# Reshaping a nanobody against a plasmid stabilization protein

The surface covered by this nanobody was mostly helical, with a little strand and loop, and it mixed hydrophobic side chains with charged ones. It belonged to a plasmid stabilization protein from the Terrabacteria group, and the sequence used may represent a single domain.

Target sequence: MNSYEIIVTPDAEADLYEIKNYIAKTLLVSDVALNYIRVIRNEMEKLSYMADSIAPVAREPWHSRGVRKISAKNFYIYYRPDEVSGRVYVLNVIYAKRDQLKVLNKMNLYD

Starting nanobody: EVQLVESGGGLVQAGGSLRLSCAASGFNFGIYDVGWYRQAPGKQRVVVASIDFLDRTKYPDSVKGRFTISRDNAKNTVYLQMNSLKPEDTAVYYCAKEGWLNVGNRHWGQGTQVTVSS

Here is the predicted structure of the unmutated complex.
């Protein structure tokens, strides 16, 4: 079983900060905000051992470049495992109702 | 690059107070948990305060009620207020950026010495 070091990229950090602020400001219920963020962190943690087990996204060129995604509540966690370095790069955390092709077109893959 | 720089250590008499600061850079400060640890000579480094990204705090019983961690996300700074200091609080104090749960690596500062004389 491969074990990956998880690297949260600057873009993913910025996404998480925006998600935190949106939940804290808009929902006004810190327990709900904590639960959403805890789910995102728990799913991201799984990438240390399951990053290889999910196929890349179907759409080119991201399929060939190894971009993958998993769901966490209403969000997608986009990531790219790098078997050579033993690292998985978390690229973005995106609200699932956004235009995913637009997100992918602007995505930095850190490759 | 992740950098954590502690300051505010020094020599203080028992019963006194000291405030440590930790300036953080090279990461998005507002989404990570941050902690203060200490290491006495010949001992393991142990946590003395933590604050999560929602500003919830935890303390071991040995310092609860005497130490207070706080953070200022606008200044990328975490603080440790230490009151009612005892000689057994003498240690090098380290600030740390925590990983996301059980993933990612913790990053340490260089440490600041706190010495409490009787």
């Amino acid at each position: 079983m491969n074990s990956y070091e998880i690297i949260v990229t600057p873009d993913a950090e910025a996404d998480l900060y925006e998600i935190k602020n949106y939940i804290a400001k808009t929902l006004l219920v810190s327990d709900v905000a904590l639960n959403y963020i805890r789910v995102i962190r728990n799913e991201m943690e799984k990438l240390s051992y399951m990053a290889d087990s999910i196929a890349p996204v179907a759409r080119e060129p991201w399929h060939s470049r190894g971009v993958r995604k998993i769901s966490a509540k209403n969000f997608y966690i986009y990531y790219r495992p790098d078997e050579v370095s033993g690292r998985v790069y978390v690229l973005n955390v995106i609200y699932a109702k956004r235009d995913q092709l637009k997100v992918l077109n602007k995505m930095n893959l850190y490759d | 690059e992740v950098q954590l720089v502690e300051s505010g250590g020094g020599l203080v008499q028992a019963g006194g107070s000291l405030r440590l600061s930790c300036a953080a850079s090279g990461f998005n400060f507002g989404i990570y948990d941050v902690g203060w640890y200490r290491q006495a000579p010949g001992k393991q480094r142990v946590v003395v305060a933590s604050i999560d990204f929602l500003d919830r705090t935890k303390y071991p019983d040995s310092v609860k009620g005497r130490f207070t961690i706080s953070r200022d996300n606008a200044k990328n700074t975490v603080y440790l207020q230490m009151n009612s200091l005892k000689p057994e609080d003498t240690a090098v104090y380290y600030c740390a950026k925590e990983g996301w749960l059980n993933v990612g690596n913790r990053h340490w500062g260089q440490g600041t010495q706190v010495t409490v004389s009787s």

All structures and changes in binding described here were predicted, not measured. Each trial mutated the working design, meaning the best design up to that point, and was compared with it. Residues are numbered sequentially along each chain, not by an antibody scheme.

## Trial 1: W100D

The mutation W100D, in the binder's CDR3, was predicted to be deleterious. It exchanged a large aromatic side chain for a small acidic one. Neither the starting nanobody nor the variant could be placed reliably on the target, so no contacts explained the result. W100 stayed.

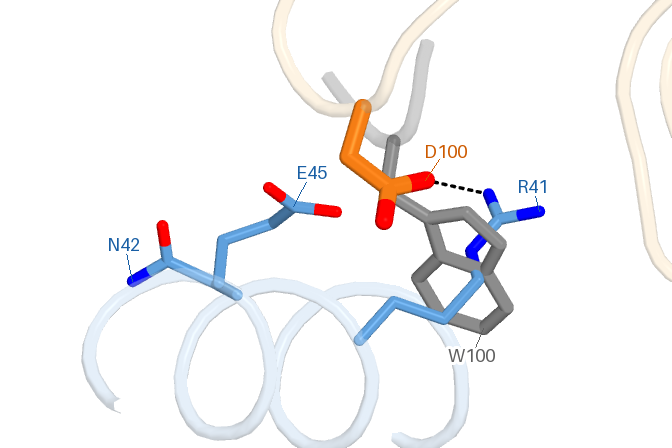
W100D near target R41, N42 and E45, with the old binder laid onto the new pose, the old side chain in gray, the new one in orange and target residues in blue. In every panel, a dashed line is a polar contact in that particular model; some don't hold up in repeat predictions, and the text doesn't count them.

## Trial 2: N102K

With N102K in CDR3, predicted affinity increased. The nanobody now took up a well-defined position, with a backbone hydrogen bond between K102 and target E45. Such a bond does not require lysine, but a positive charge near the glutamate may have helped settle the loop. N102K was carried forward.

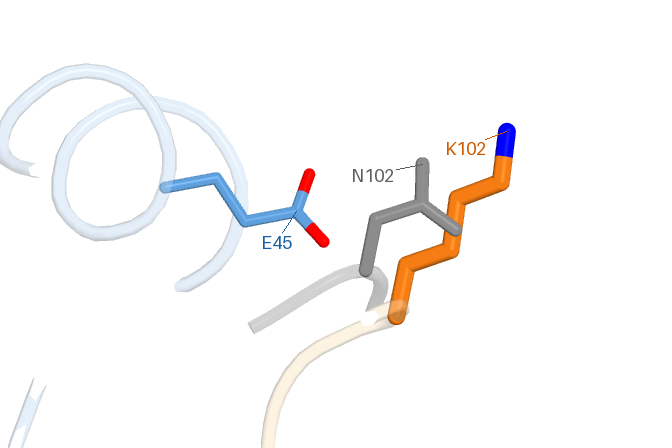
N102K beside target E45.

## Trial 3: R56P

The CDR2 variant R56P scored below the working design. R56 had only grazed target L34, yet with proline the binding mode became uncertain. Proline restricts the backbone and lacks an amide hydrogen, so a disturbed loop seemed a likelier cause than the loss of that faint contact. Arginine was retained.

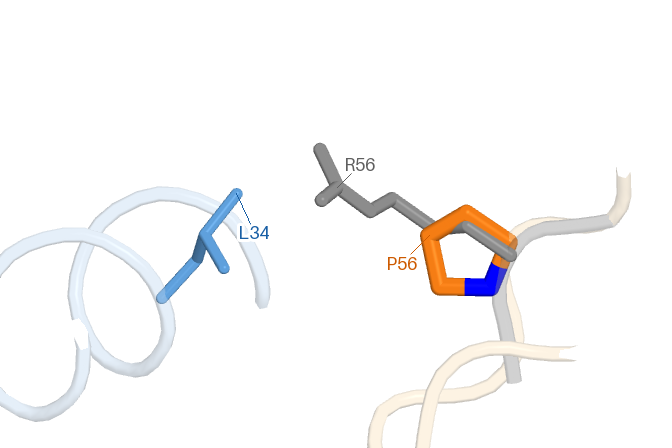
R56P near target L34, with the variant laid onto the earlier design's pose.

## Trial 4: F53Y and L101Y

When F53Y in CDR2 was combined with L101Y in CDR3, the modelled interface deteriorated sharply. F53 had rested against target K20, L34, I37 and R41, with a backbone hydrogen bond to K20, while L101 had lain against target I6 and E45. The variant had no dependable placement. An added hydroxyl at 53 or a bulkier ring at 101 may have fitted poorly, but their effects could not be separated. Neither was kept.

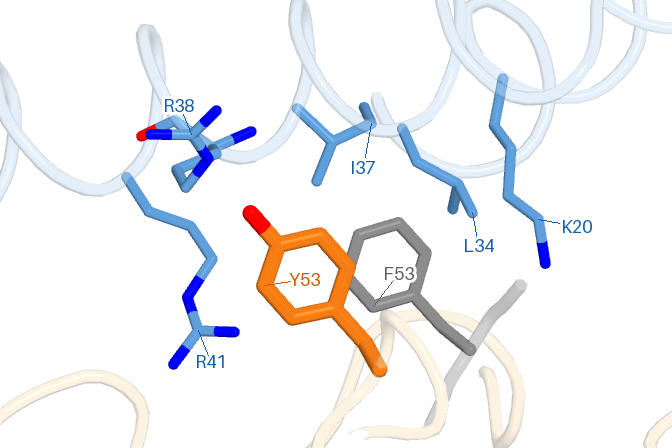
F53Y among target K20, L34, I37, R38 and R41.

## Trial 5: W100D

W100D was tried again, now alongside K102, and was predicted to bind far more weakly. This time the working design showed what was at stake: the tryptophan sat against target L16, I37 and R41. With aspartate, no clear binding mode remained. Although an acid could in principle pair with R41, it probably could not replace a broad ring covering hydrophobic residues. W100 again stayed.

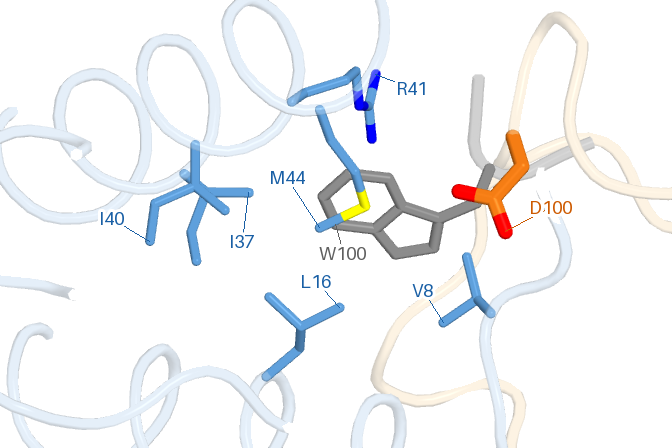
W100D among target V8, L16, I37, I40, R41 and M44, with the variant laid onto the earlier design's pose.

## Trial 6: I31A and V103Y

Pairing I31A in CDR1 with V103Y in CDR3 was predicted to be strongly deleterious. I31 had nestled against target E13, L16 and Y17, whereas V103 had made no consistent contact. The variant could not be positioned with confidence. Trimming isoleucine to a methyl group plausibly removed useful packing, though the new tyrosine may also have interfered. Both were discarded.

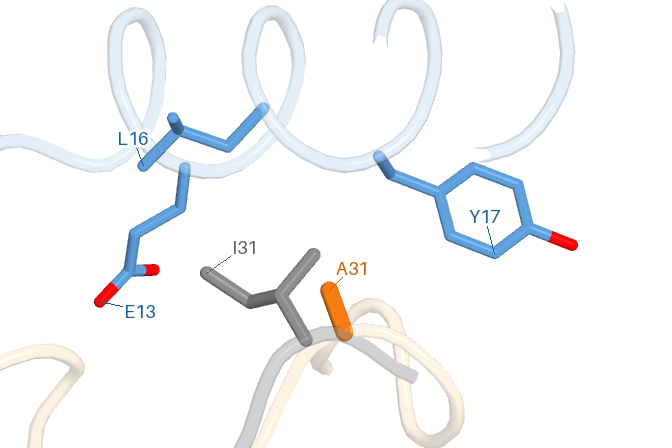
I31A beside target E13, L16 and Y17.

## Trial 7: K102N and N105Y

With K102N and N105Y, both in CDR3, predicted affinity decreased. K102 had formed the backbone hydrogen bond to target E45, and N105 had lacked a regular partner. The placement became uncertain again, as it had been before lysine was introduced. That fitted a role for K102, although N105Y could have contributed. The working design was unchanged.

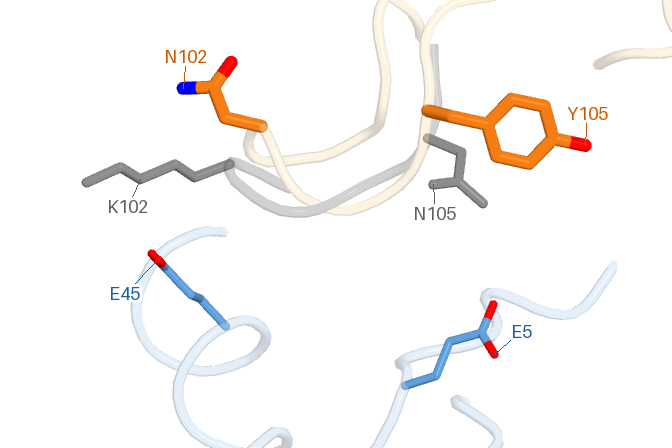
K102N and N105Y with target E5 and E45.

## Trial 8: F27R and L54F

When F27R in CDR1 was combined with L54F in CDR2, the modelled interface improved greatly. Position 27 only brushed target E13, before and after. L54 had touched target K20, A33 and L34, whereas F54 left K20 and spread across a hydrophobic patch formed by I23, V29, A33, L34 and I37.

Other residues adjusted too. Binder D55 gained a salt bridge to target K20, and framework N73 met target Y17. Less favorably, framework R71 came near the like charge of K20, binder N28 lost a backbone hydrogen bond to target E13, and F53 lost contact with target R41. The wider reach of F54 was the most visible explanation, but neither mutation was tested alone. Both were carried forward.

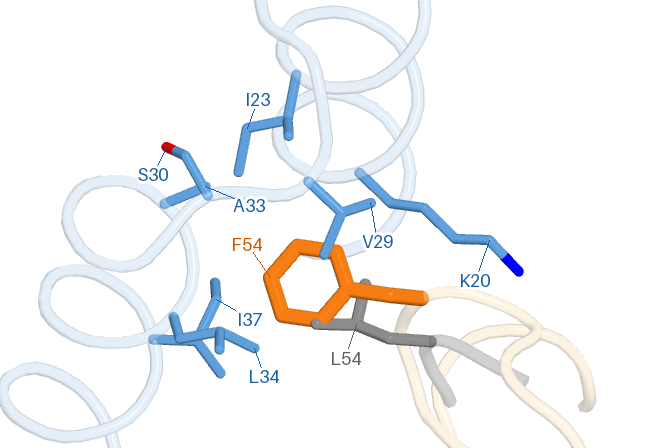
L54F among target K20, I23, V29, A33, L34 and I37.

## Trial 9: F53D

The CDR2 variant F53D was predicted to bind more weakly. Aspartate preserved the backbone hydrogen bond to target K20 but gave up the ring's packing against K20 and I37. The salt bridges from binder D33 to target R41 and from binder D55 to K20 also disappeared. New contacts elsewhere, including binder W100 against target I40, apparently did not compensate. This suggested that the site needed nonpolar bulk, and F53 was retained.

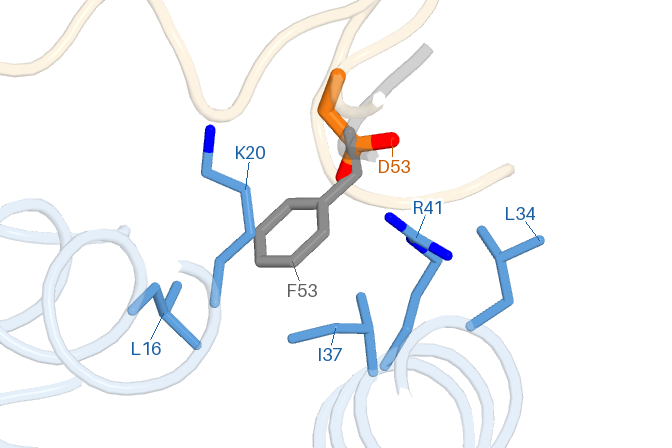
F53D among target L16, K20, L34, I37 and R41.

## Trial 10: Y32R and F53L

A variant carrying Y32R in CDR1 and F53L in CDR2 scored far below the working design. Y32 had both leaned on target E13 and hydrogen-bonded to it, and arginine formed a salt bridge there instead. L53 still touched target K20 and I37 but lacked the backbone hydrogen bond. Binder G30 also lost its backbone bond to K20, and the D33 and D55 salt bridges broke. The new charge pair seemed a poor exchange for this network, whichever mutation disrupted it. Neither was adopted.

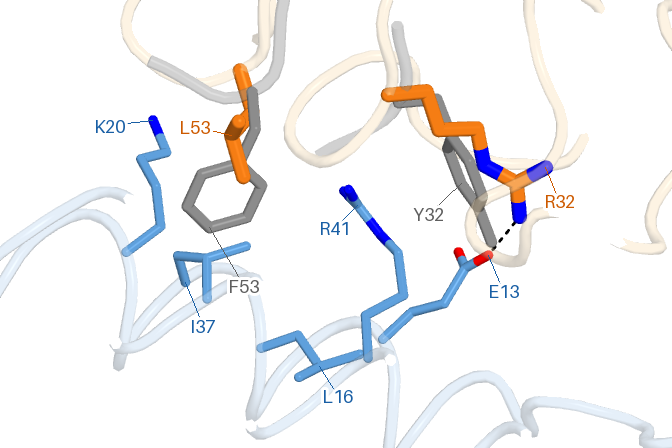
F53L and Y32R with target E13, L16, K20, I37 and R41.

## Trial 11: Y32S

Y32S, in CDR1, greatly decreased predicted affinity. Serine kept neither the packing nor the hydrogen bond with target E13, probably because its hydroxyl could not reach as far. Binder N28 picked up hydrogen bonds to E13, but G30 and F53 lost their backbone bonds to target K20, and D33 lost its salt bridge to target R41. Tyrosine stayed.

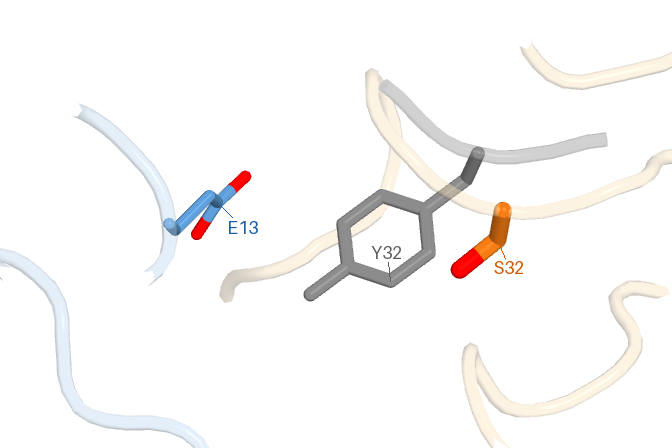
Y32S beside target E13.

## Trial 12: L101V

The CDR3 mutation L101V was predicted to be beneficial. Valine kept leucine's contacts with target I6, M44 and E45 and let go of R41, while binder V103 came to rest on target S48. The shorter, branched side chain may have let the loop seat more comfortably while still covering the hydrophobic site. L101V joined the working design.

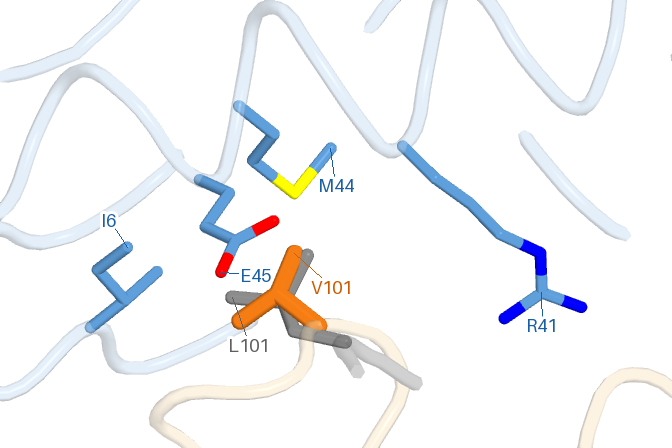
L101V among target I6, R41, M44 and E45.

## Trial 13: F53Q and F54I

With the neighboring CDR2 mutations F53Q and F54I, the nanobody was predicted to bind much more weakly. Q53 kept the backbone bond to target K20 and the contact with I37, and added a hydrogen bond to R41, but no longer lay against K20. I54 reached only L34 of the target patch that F54 had covered, and binder V103 left target S48. Reduced hydrophobic coverage was a likely cause, though each mutation's share was unknown. Both phenylalanines stayed.

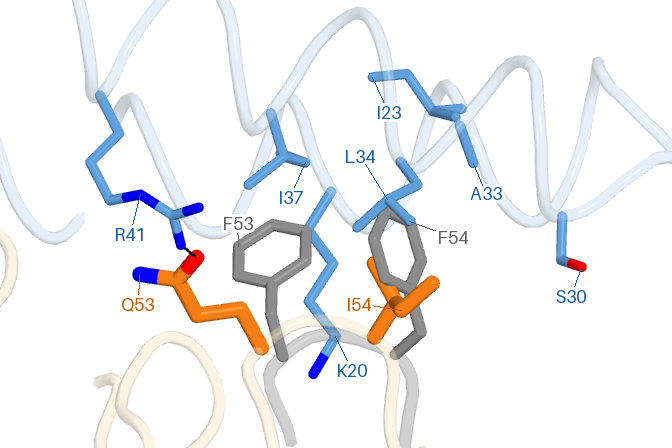
F54I and F53Q with target K20, I23, A33, L34, I37 and R41.

## Trial 14: Y32N

The CDR1 variant Y32N scored far below the working design. Like serine, asparagine made no lasting contact where tyrosine had engaged target E13. Binder K102 regained a backbone hydrogen bond to target E45, which the working design by then lacked, while V103 lost target S48. A small polar side chain again appeared insufficient, and the mutation was dropped.

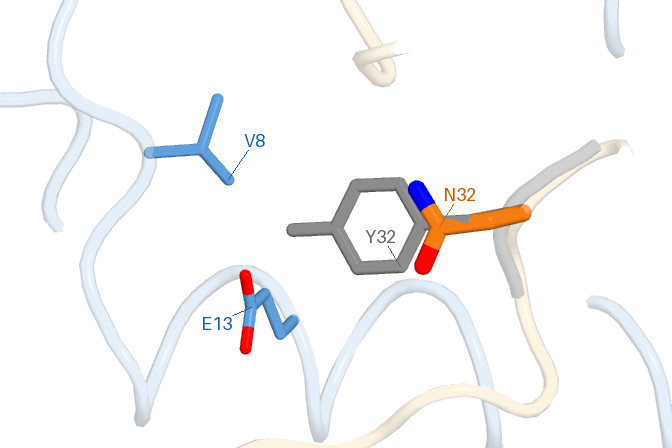
Y32N near target V8 and E13.

## Trial 15: Y32H

With Y32H in CDR1, the modelled interface deteriorated markedly. Histidine still hydrogen-bonded to target E13, but it did not pack against that residue as tyrosine had, and binder V103 again left target S48. A hydrogen bond alone therefore seemed inadequate, suggesting that tyrosine's larger ring mattered as well. Y32 was retained.

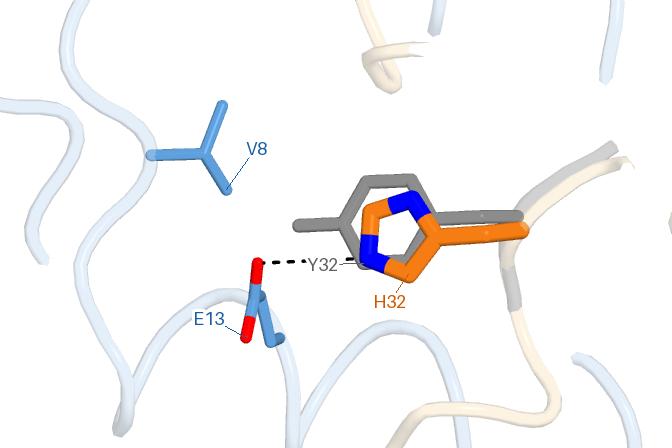
Y32H near target V8 and E13.

## Trial 16: V101N

V101N, in CDR3, was predicted to be deleterious. Asparagine stayed against target E45 but lost valine's contacts with I6 and M44, and a new contact between binder R56 and target L34 did not make up the difference. Since asparagine and valine are close in size, the polar amide was probably a poor match for those hydrophobic neighbors. V101 stayed.

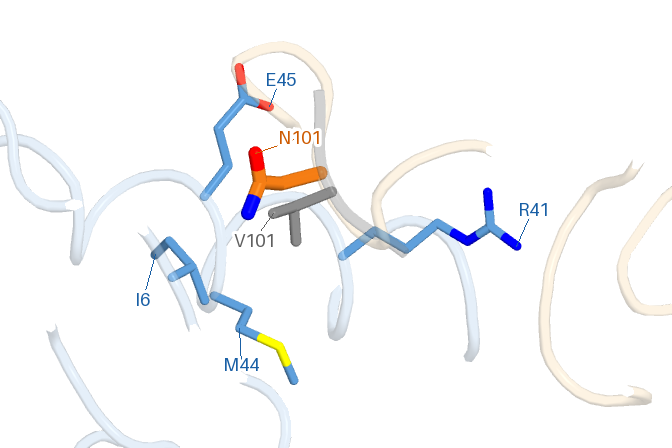
V101N among target I6, R41, M44 and E45.

## The final design: F27R, L54F, L101V and N102K

The best design overall came from trial 12. It was predicted to bind far more tightly than the starting nanobody, and its interface was modelled with confidence.

Final nanobody: EVQLVESGGGLVQAGGSLRLSCAASGRNFGIYDVGWYRQAPGKQRVVVASIDFFDRTKYPDSVKGRFTISRDNAKNTVYLQMNSLKPEDTAVYYCAKEGWVKVGNRHWGQGTQVTVSS

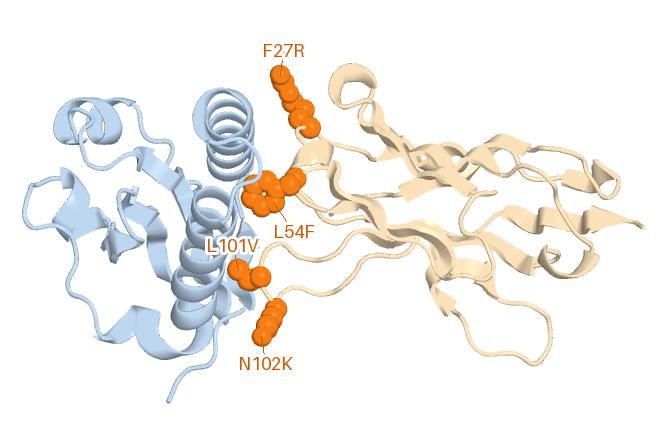
The whole final complex, with the target in pale blue, the binder in pale orange and the side chains that differ from the start as orange spheres.

## What this target wants from a binder

The predictions favored large aromatic side chains over the target's hydrophobic surface. Binder W100 covered target V8, L16, I37, R41 and M44, and F53 lay against K20 and I37. F54 spanned the patch around target I23, V29 and L34, although its apparent benefit was never separated from F27R. At binder position 101, a compact hydrophobic residue suited target I6 and M44, with valine preferred to leucine and asparagine. Binder I31 added packing against target L16 and Y17.

Around this core, the favored design had tyrosine at 32, supplying both a ring and a hydrogen bond to target E13, and lysine at 102 beside target E45. Binder D33 and D55 paired with target R41 and K20, respectively, though neither aspartate was tested by mutation.

The predictions argued against acids at 53 or 100, smaller polar residues at 32, asparagine at 101 and proline at 56. Shrinking 31 or 54 also looked unfavorable, but only on the evidence of paired mutations. Variants that gained a hydrogen bond or salt bridge while giving up aromatic packing were consistently predicted to bind more weakly.